A tyrosine sits on a strand near the start of the target, a galectin from Diptera (the flies), where a 94-residue minibinder meets it with both a strand and a helix. Every structure here, and every gain, loss or tie, is a computational estimate rather than a measurement.

Target sequence: MTERPFYAVLPQQLRFNDEIVLKGKIKDDAVVFSVNFCLESSTTPSYIAYHFKTIFTVDRDVGVIQNHKNYAWGEETVSSNTWCDGPGEEFILTFLFTNRDITVYTDDDNRCFQYKYDHQLDIADIKTVQIWDDLDYITEVIFRYKHPSQNSV

Starting binder: DEDEDEDEDEDEEYEEIKIKDIKIKPYKFPQFGQVLLLPPNLSDENIEIALELIYEFLENGDKVVVYTSEENKKVIKEAFKDYEEENGVELKFL

Structure prediction before any mutation:
Amino acid sequence: MTERPFYAVLPQQLRFNDEIVLKGKIKDDAVVFSVNFCLESSTTPSYIAYHFKTIFTVDRDVGVIQNHKNYAWGEETVSSNTWCDGPGEEFILTFLFTNRDITVYTDDDNRCFQYKYDHQLDIADIKTVQIWDDLDYITEVIFRYKHPSQNSV
Amino acid sequence: DEDEDEDEDEDEEYEEIKIKDIKIKPYKFPQFGQVLLLPPNLSDENIEIALELIYEFLENGDKVVVYTSEENKKVIKEAFKDYEEENGVELKFL
């Protein structure tokens, strides 16, 4: 059985200190769940500024994998799953794009994860957010911009 | 307390574009179609990204379901009207 990703197009370019909030529910039988910030309109992206992957294993010490894709995947950052208790959870995930890193908050506003930018992947080039794998549903998507877009015609 | 000209730095004012009260289930077999969320207030560049995605889905043989604003719906319907007729496909909107 093949899962279809959730796709959303960003309304405007991201700038430092902008945030993207995703609210939804993970499947009751989830094995893996990932959020991807992609630089292209492609369904098979070669450029992913940030890949946030949760794996539901018995060993919570290896429950989150962070990476980027610059044509090839970079080196994984592996950490504990400190953000959710397991499959079937409703979630609120906030992704903050600071001037130094991508920071992930949970619904209790803790900074759970940080990931340094790849030198060649500019956050201003992120075009879509995609949720892969065991997403049950999305209930809310929020784009928080520190400054309005300069997108006059 | 209201000399608020100095408060602007603490909890930075954001412009929010919020899509809520939805229940989008992308968990589908291929025959149900590809769902795409397009928020309101898309920049000109990002409307083009959306059109490119829709074209890619349709070229792959997918049915496409678009969740979007009425303004975007009009733009997308106009952009794809000839494609739909020539290829015998119909975009669906939520």

That tyrosine is the target's Tyr7. Each design below edits the binder and is compared with the best design so far, initially the starting one.

## Strand 2 and helix 1

What does L37M/D44N do? It is predicted to weaken binding, so it is dropped. The binder's Leu37 rests against the target's Phe6, Ala8 and Val141, whereas methionine misses Val141, perhaps because an unbranched chain fills this hydrophobic patch less well. Binder position 44 makes no steady contact either way.

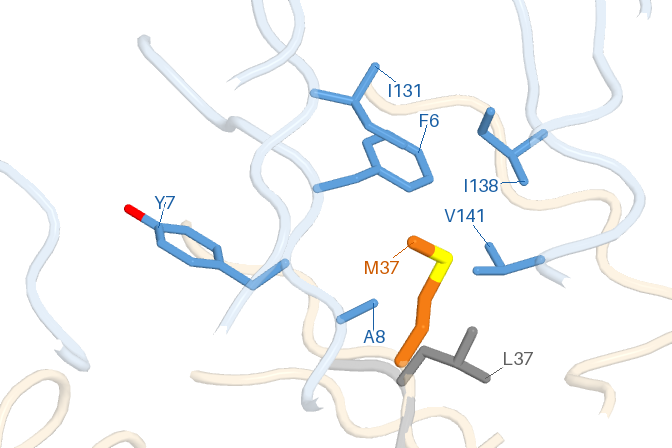
L37M near the target's Phe6, Ala8 and Val141, with the old side chain gray, the new one orange and target residues blue. These views use one predicted model apiece and draw its polar contacts as dashes; the text counts only contacts that most of the models share.

## Beside the target's first strand

How does L36F/A50T fare? It underperforms in silico and is set aside. The binder's Phe36 leans on the target's Tyr7 as leucine did, and Thr50, like alanine, only grazes the target's Val9. These unchanged contacts do not explain the decline.

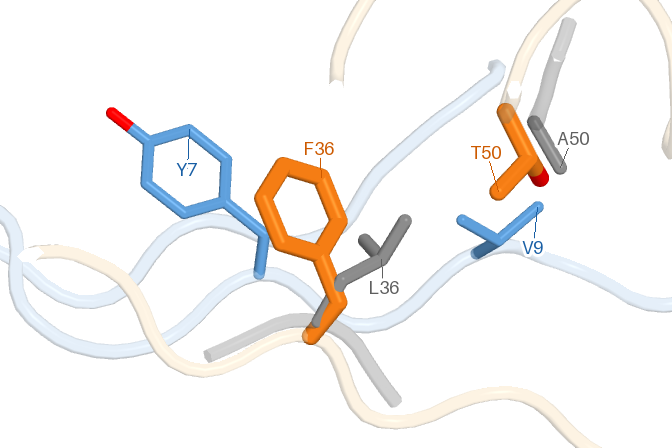
L36F/A50T with the target's Tyr7 and Val9.

## Adding charges

What follows from Q31D/L37K? The modelled interaction gets much weaker, with no reliable binding arrangement, and neither edit is kept. The binder's Gln31 had no steady partner. Lysine at 37 would bring a charge among the target's Phe6, Ala8 and Val141, which is the likelier problem.

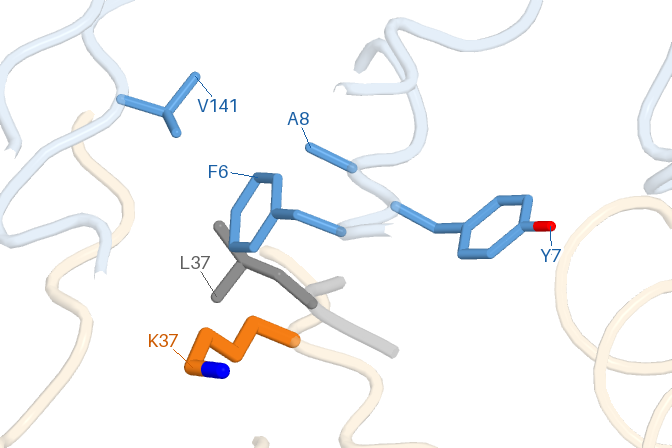
L37K with the target's Phe6, Ala8 and Val141.

## Hydrophobic shapes

What about L37F/I49L? This pair is computed to be strongly unfavorable and is discarded. The binder's Phe37 keeps its backbone hydrogen bonds to the target's Tyr7 and Val9 but loses Val141. At binder position 49, leucine retains the target's Lys127 and loses Ser41. Both edits stay hydrophobic, suggesting that shape matters too.

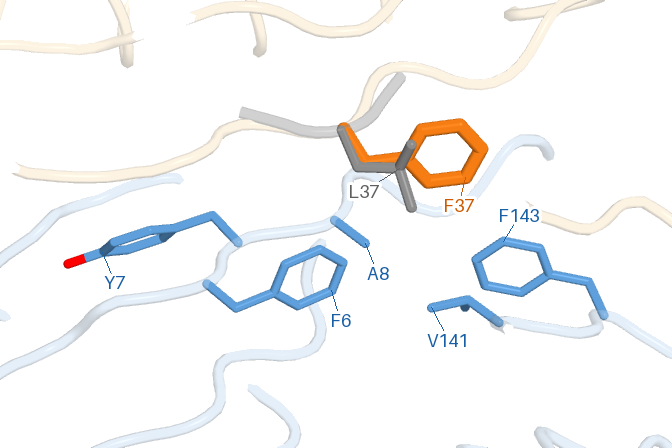
L37F with the target's Phe6, Ala8, Val141 and Phe143.

## Larger rings

How does the target respond to L36Y/F57W? The edits are predicted to weaken binding greatly, leaving the complex uncertain, and are rejected. The binder's Leu36 and Phe57 both touched the target's Tyr7, with Phe57 also reaching Thr43. Enlarging both may crowd the tyrosine.

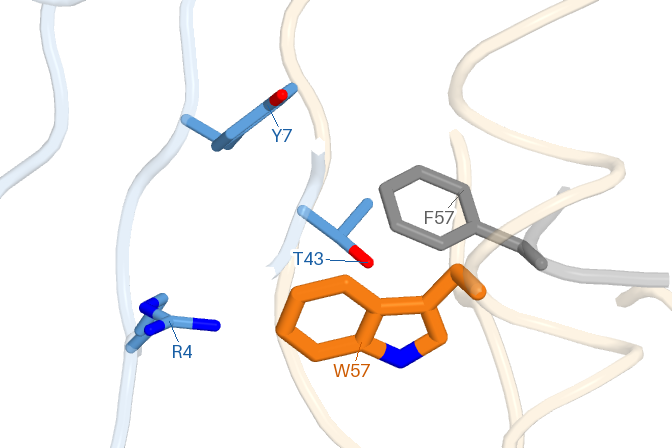
F57W with the target's Arg4, Tyr7 and Thr43.

## An acid and a tryptophan

Where does E16D/L38W lead? It is predicted to be harmless, but without a gain it is not adopted. The binder's shorter Asp16 loses glutamate's salt bridge to the target's Arg144, and Trp38 gives up leucine's contact with the target's Val9. The binder shifts, and a new backbone bond from its Lys20 to the target's Tyr145 may help compensate.

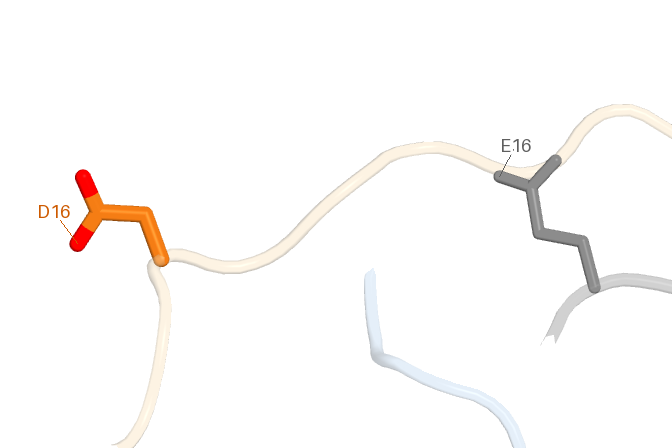
E16D, with the old binder laid onto the new pose and no target residue close enough to draw.

## Arginine in the leading loop

What is the effect of I17R/L38F? It underperforms badly in silico and is dropped. The binder's Ile17 lay against the target's Pro11 and Phe143, bonding to the latter's backbone; arginine instead hydrogen-bonds to Gln12. The binder's Phe38 still touches the target's Val9. Strand 1 also loses contacts with the target's Tyr137 and Thr139, so the trouble may be a loosened strand.

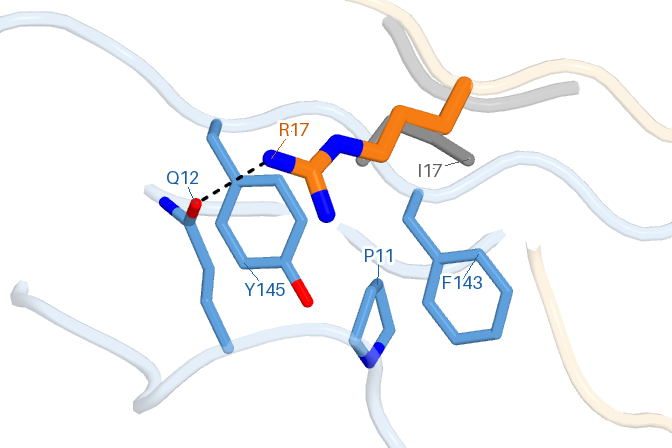
I17R with the target's Pro11, Gln12 and Phe143.

## Along the helix

What happens with A50Y/E56L? The pair is predicted to be very harmful, gives no dependable placement and is abandoned. The binder's Glu56 hydrogen-bonded to the side chain and backbone of the target's Thr43, which a leucine side chain cannot do. Tyrosine may also be too large where the binder's Ala50 brushed the target's Val9.

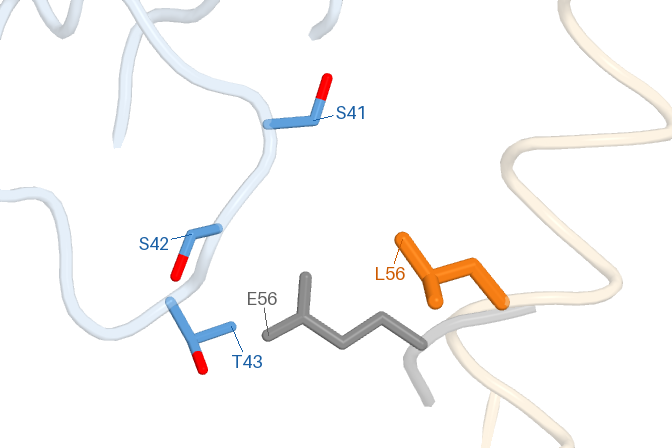
E56L with the target's Ser41, Ser42 and Thr43.

## Strand 1 and helix 1

How does I24L/L53E compare? The modelled interaction becomes far weaker and its geometry unclear, so the edits are left behind. The binder's Ile24 touched the target's Phe6 and bonded to the backbone of Ile138, while its Leu53 covered the target's Ser41. Leucine favors strands less than isoleucine does, and glutamate may be costly to bury; either could contribute.

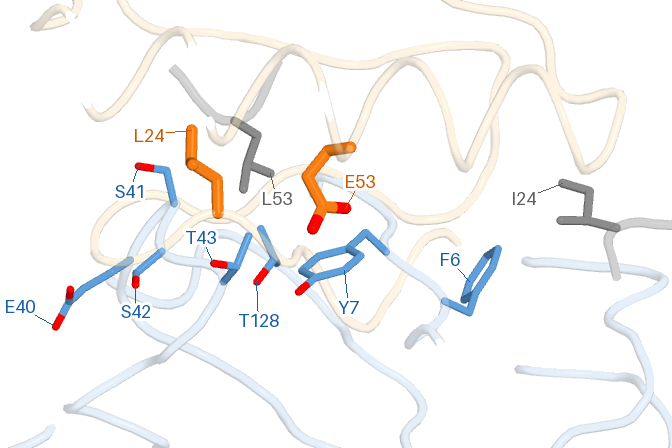
L53E/I24L laid onto the earlier design's pose, with the target's Phe6, Tyr7, Ser41 and Thr43.

## One tyrosine out, another in

What comes of Y27R/N46Y? It is predicted to strengthen binding and becomes the best design so far. The binder's Asn46 only hydrogen-bonded to the backbone of the target's Leu10. Tyrosine spreads across the target's Val9 through Gln13 and Lys127, and bonds to the backbone of Ile126. Arginine at binder position 27 gives up contacts with the target's Glu3 and Lys27. The broad reach of the binder's Tyr46 probably explains the gain, though it is not tested alone.

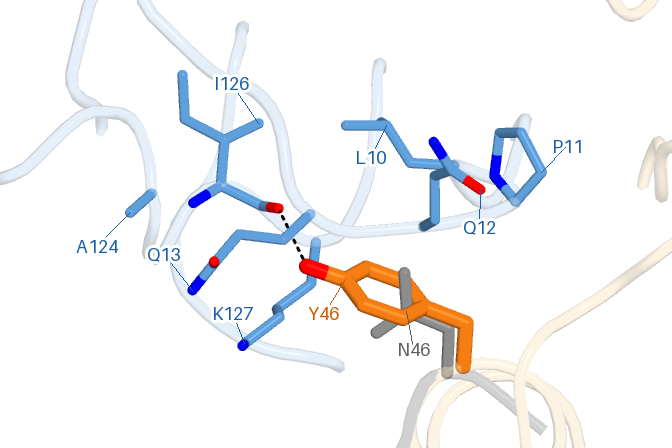
N46Y with the target's Leu10, Pro11, Gln12, Gln13, Ile126 and Lys127.

## Around strand 1

With those edits in place, what does I17D/P26L do? It outperforms in silico, and both edits are carried forward. The binder's Asp17 surrenders isoleucine's contacts with the target's Pro11, Phe143 and Tyr145, merely skimming His147. The binder's Pro26 only brushed the target's Asp136, but Leu26 forms a backbone bond with Thr139.

The strand pairing slides by five residues, so the binder's Ile22 now takes Ile17's place opposite the target's Phe143. Leucine has the backbone NH that proline lacks, which plausibly permits this new alignment.

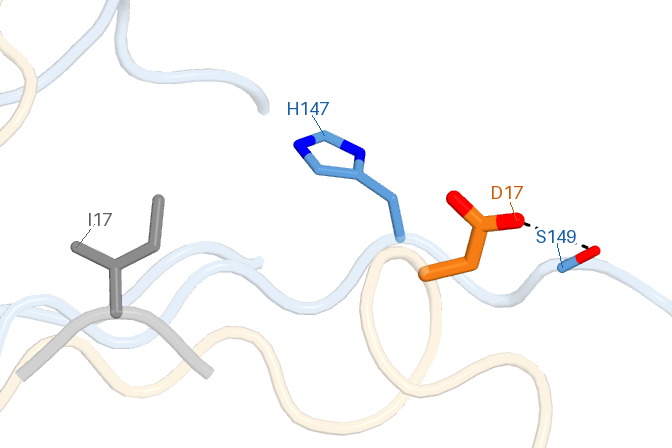
I17D, with the old binder laid onto the new pose, beside the target's His147 and Ser149.

## A charge reversal

Does Y14L/K20E change anything? It is computed to be neutral and is not retained. Binder position 14 has no steady contact before or after. Position 20 bonds to the target's Tyr145 through the backbone, which glutamate can do as readily as lysine.

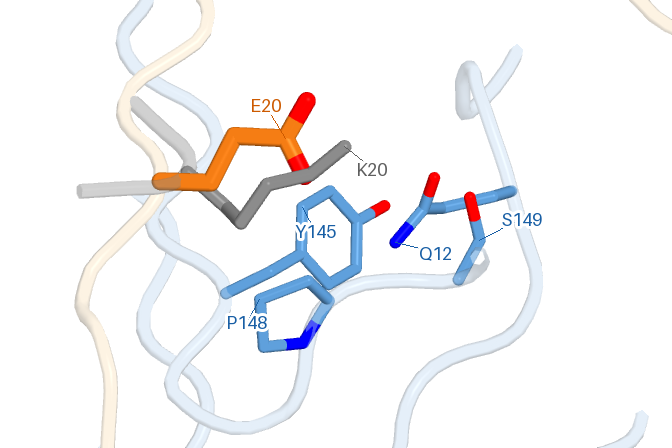
K20E with the target's Gln12, Tyr145 and Pro148.

## The loops flanking strand 2

How does F29K/P39W perform? It is predicted to weaken binding sharply and is discarded. The binder's Phe29 now nestles among the target's Phe6, Asp136, Tyr137 and Ile138, whereas lysine only grazes Tyr137. The binder's Pro39 touched the target's Val9, Pro11 and Phe143, but tryptophan keeps just Val9. Both edits appear to sacrifice close hydrophobic fits.

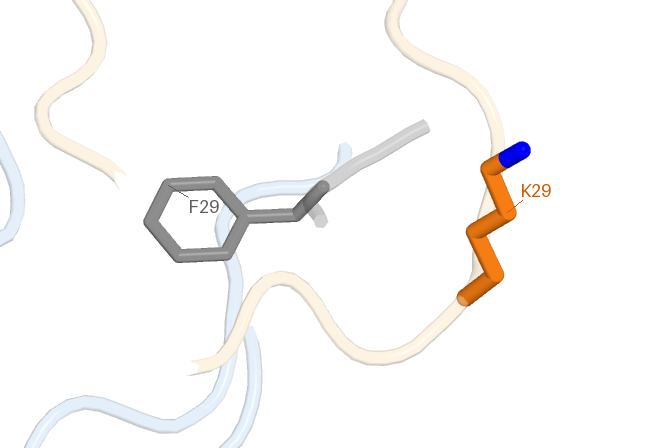
F29K, with the old binder laid onto the new pose and no target residue near enough to show.

## Threonine substitutions

What results from K18T/L37T? The modelled interaction gets much weaker, so neither edit stays. Binder position 18 only skims the target either way. The binder's Thr37 preserves its backbone bonds but loses the target's Val141, and this smaller, polar side chain probably suits the patch poorly.

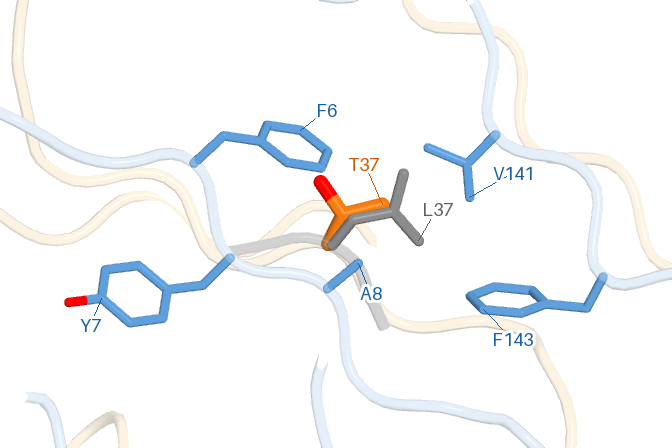
L37T with the target's Phe6, Ala8 and Val141.

## Serine and proline

And F29S/L37P? It is computed to be highly unfavorable and is rejected. The binder's Ser29 loses all of phenylalanine's steady contacts. Its Pro37 touches only the target's Phe6, and the backbone bonds to Tyr7 and Val9 disappear, consistent with proline disrupting strand pairing.

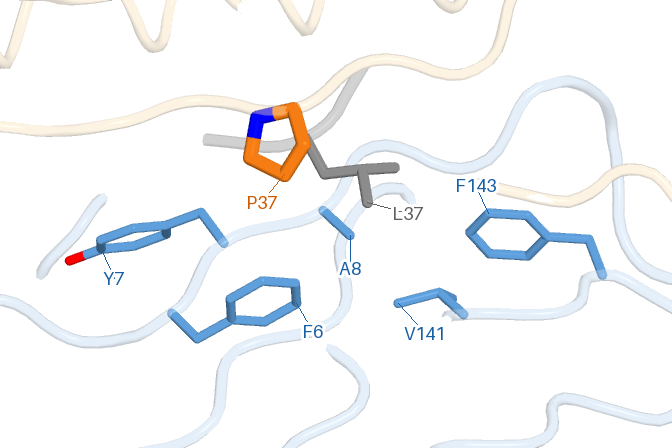
L37P with the target's Phe6, Tyr7, Ala8 and Val141.

## What the target asks of a binder

The best design overall carries I17D/P26L/Y27R/N46Y. It far outperforms the start in silico, with a confidently modelled interface.

Final binder: DEDEDEDEDEDEEYEEDKIKDIKIKLRKFPQFGQVLLLPPNLSDEYIEIALELIYEFLENGDKVVVYTSEENKKVIKEAFKDYEEENGVELKFL

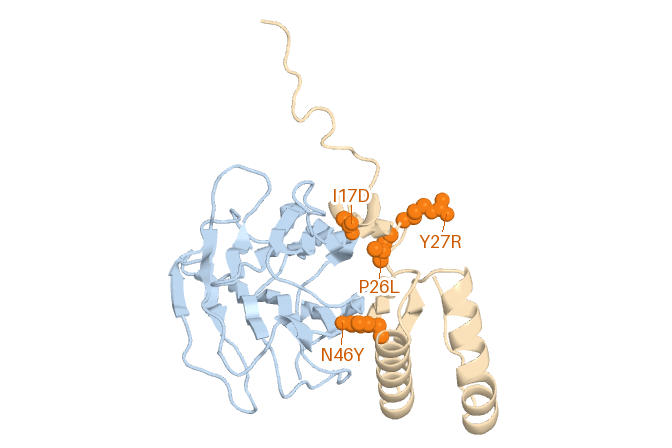
The final complex, with the target pale blue, the binder pale orange and side chains that differ from the start as orange spheres.

The predictions favor backbone pairing along two target strands: binder residues 20, 22, 24 and 26 with the target's Tyr145, Phe143, Val141 and Thr139, and binder residues 35 and 37 with the target's Pro5, Tyr7 and Val9. Proline is best avoided at 26 and 37, while position 20 tolerates either charge.

Among binder side chains, they favor leucine at 37 against the target's Phe6, Ala8 and Val141, an aromatic ring at 29 near the target's Tyr137, compact proline at 39, and tyrosine at 46 between the target's Leu10 and Lys127. On the helix, they favor keeping hydrophobic Ile49 and Leu53 by the target's Ser41, and hydrogen-bonding Glu56 by its Thr43.

Edits come in pairs, so individual preferences remain inferences. Still, the predictions argue against charges at binder positions 29, 37 and 53, and against larger rings crowding the target's Tyr7.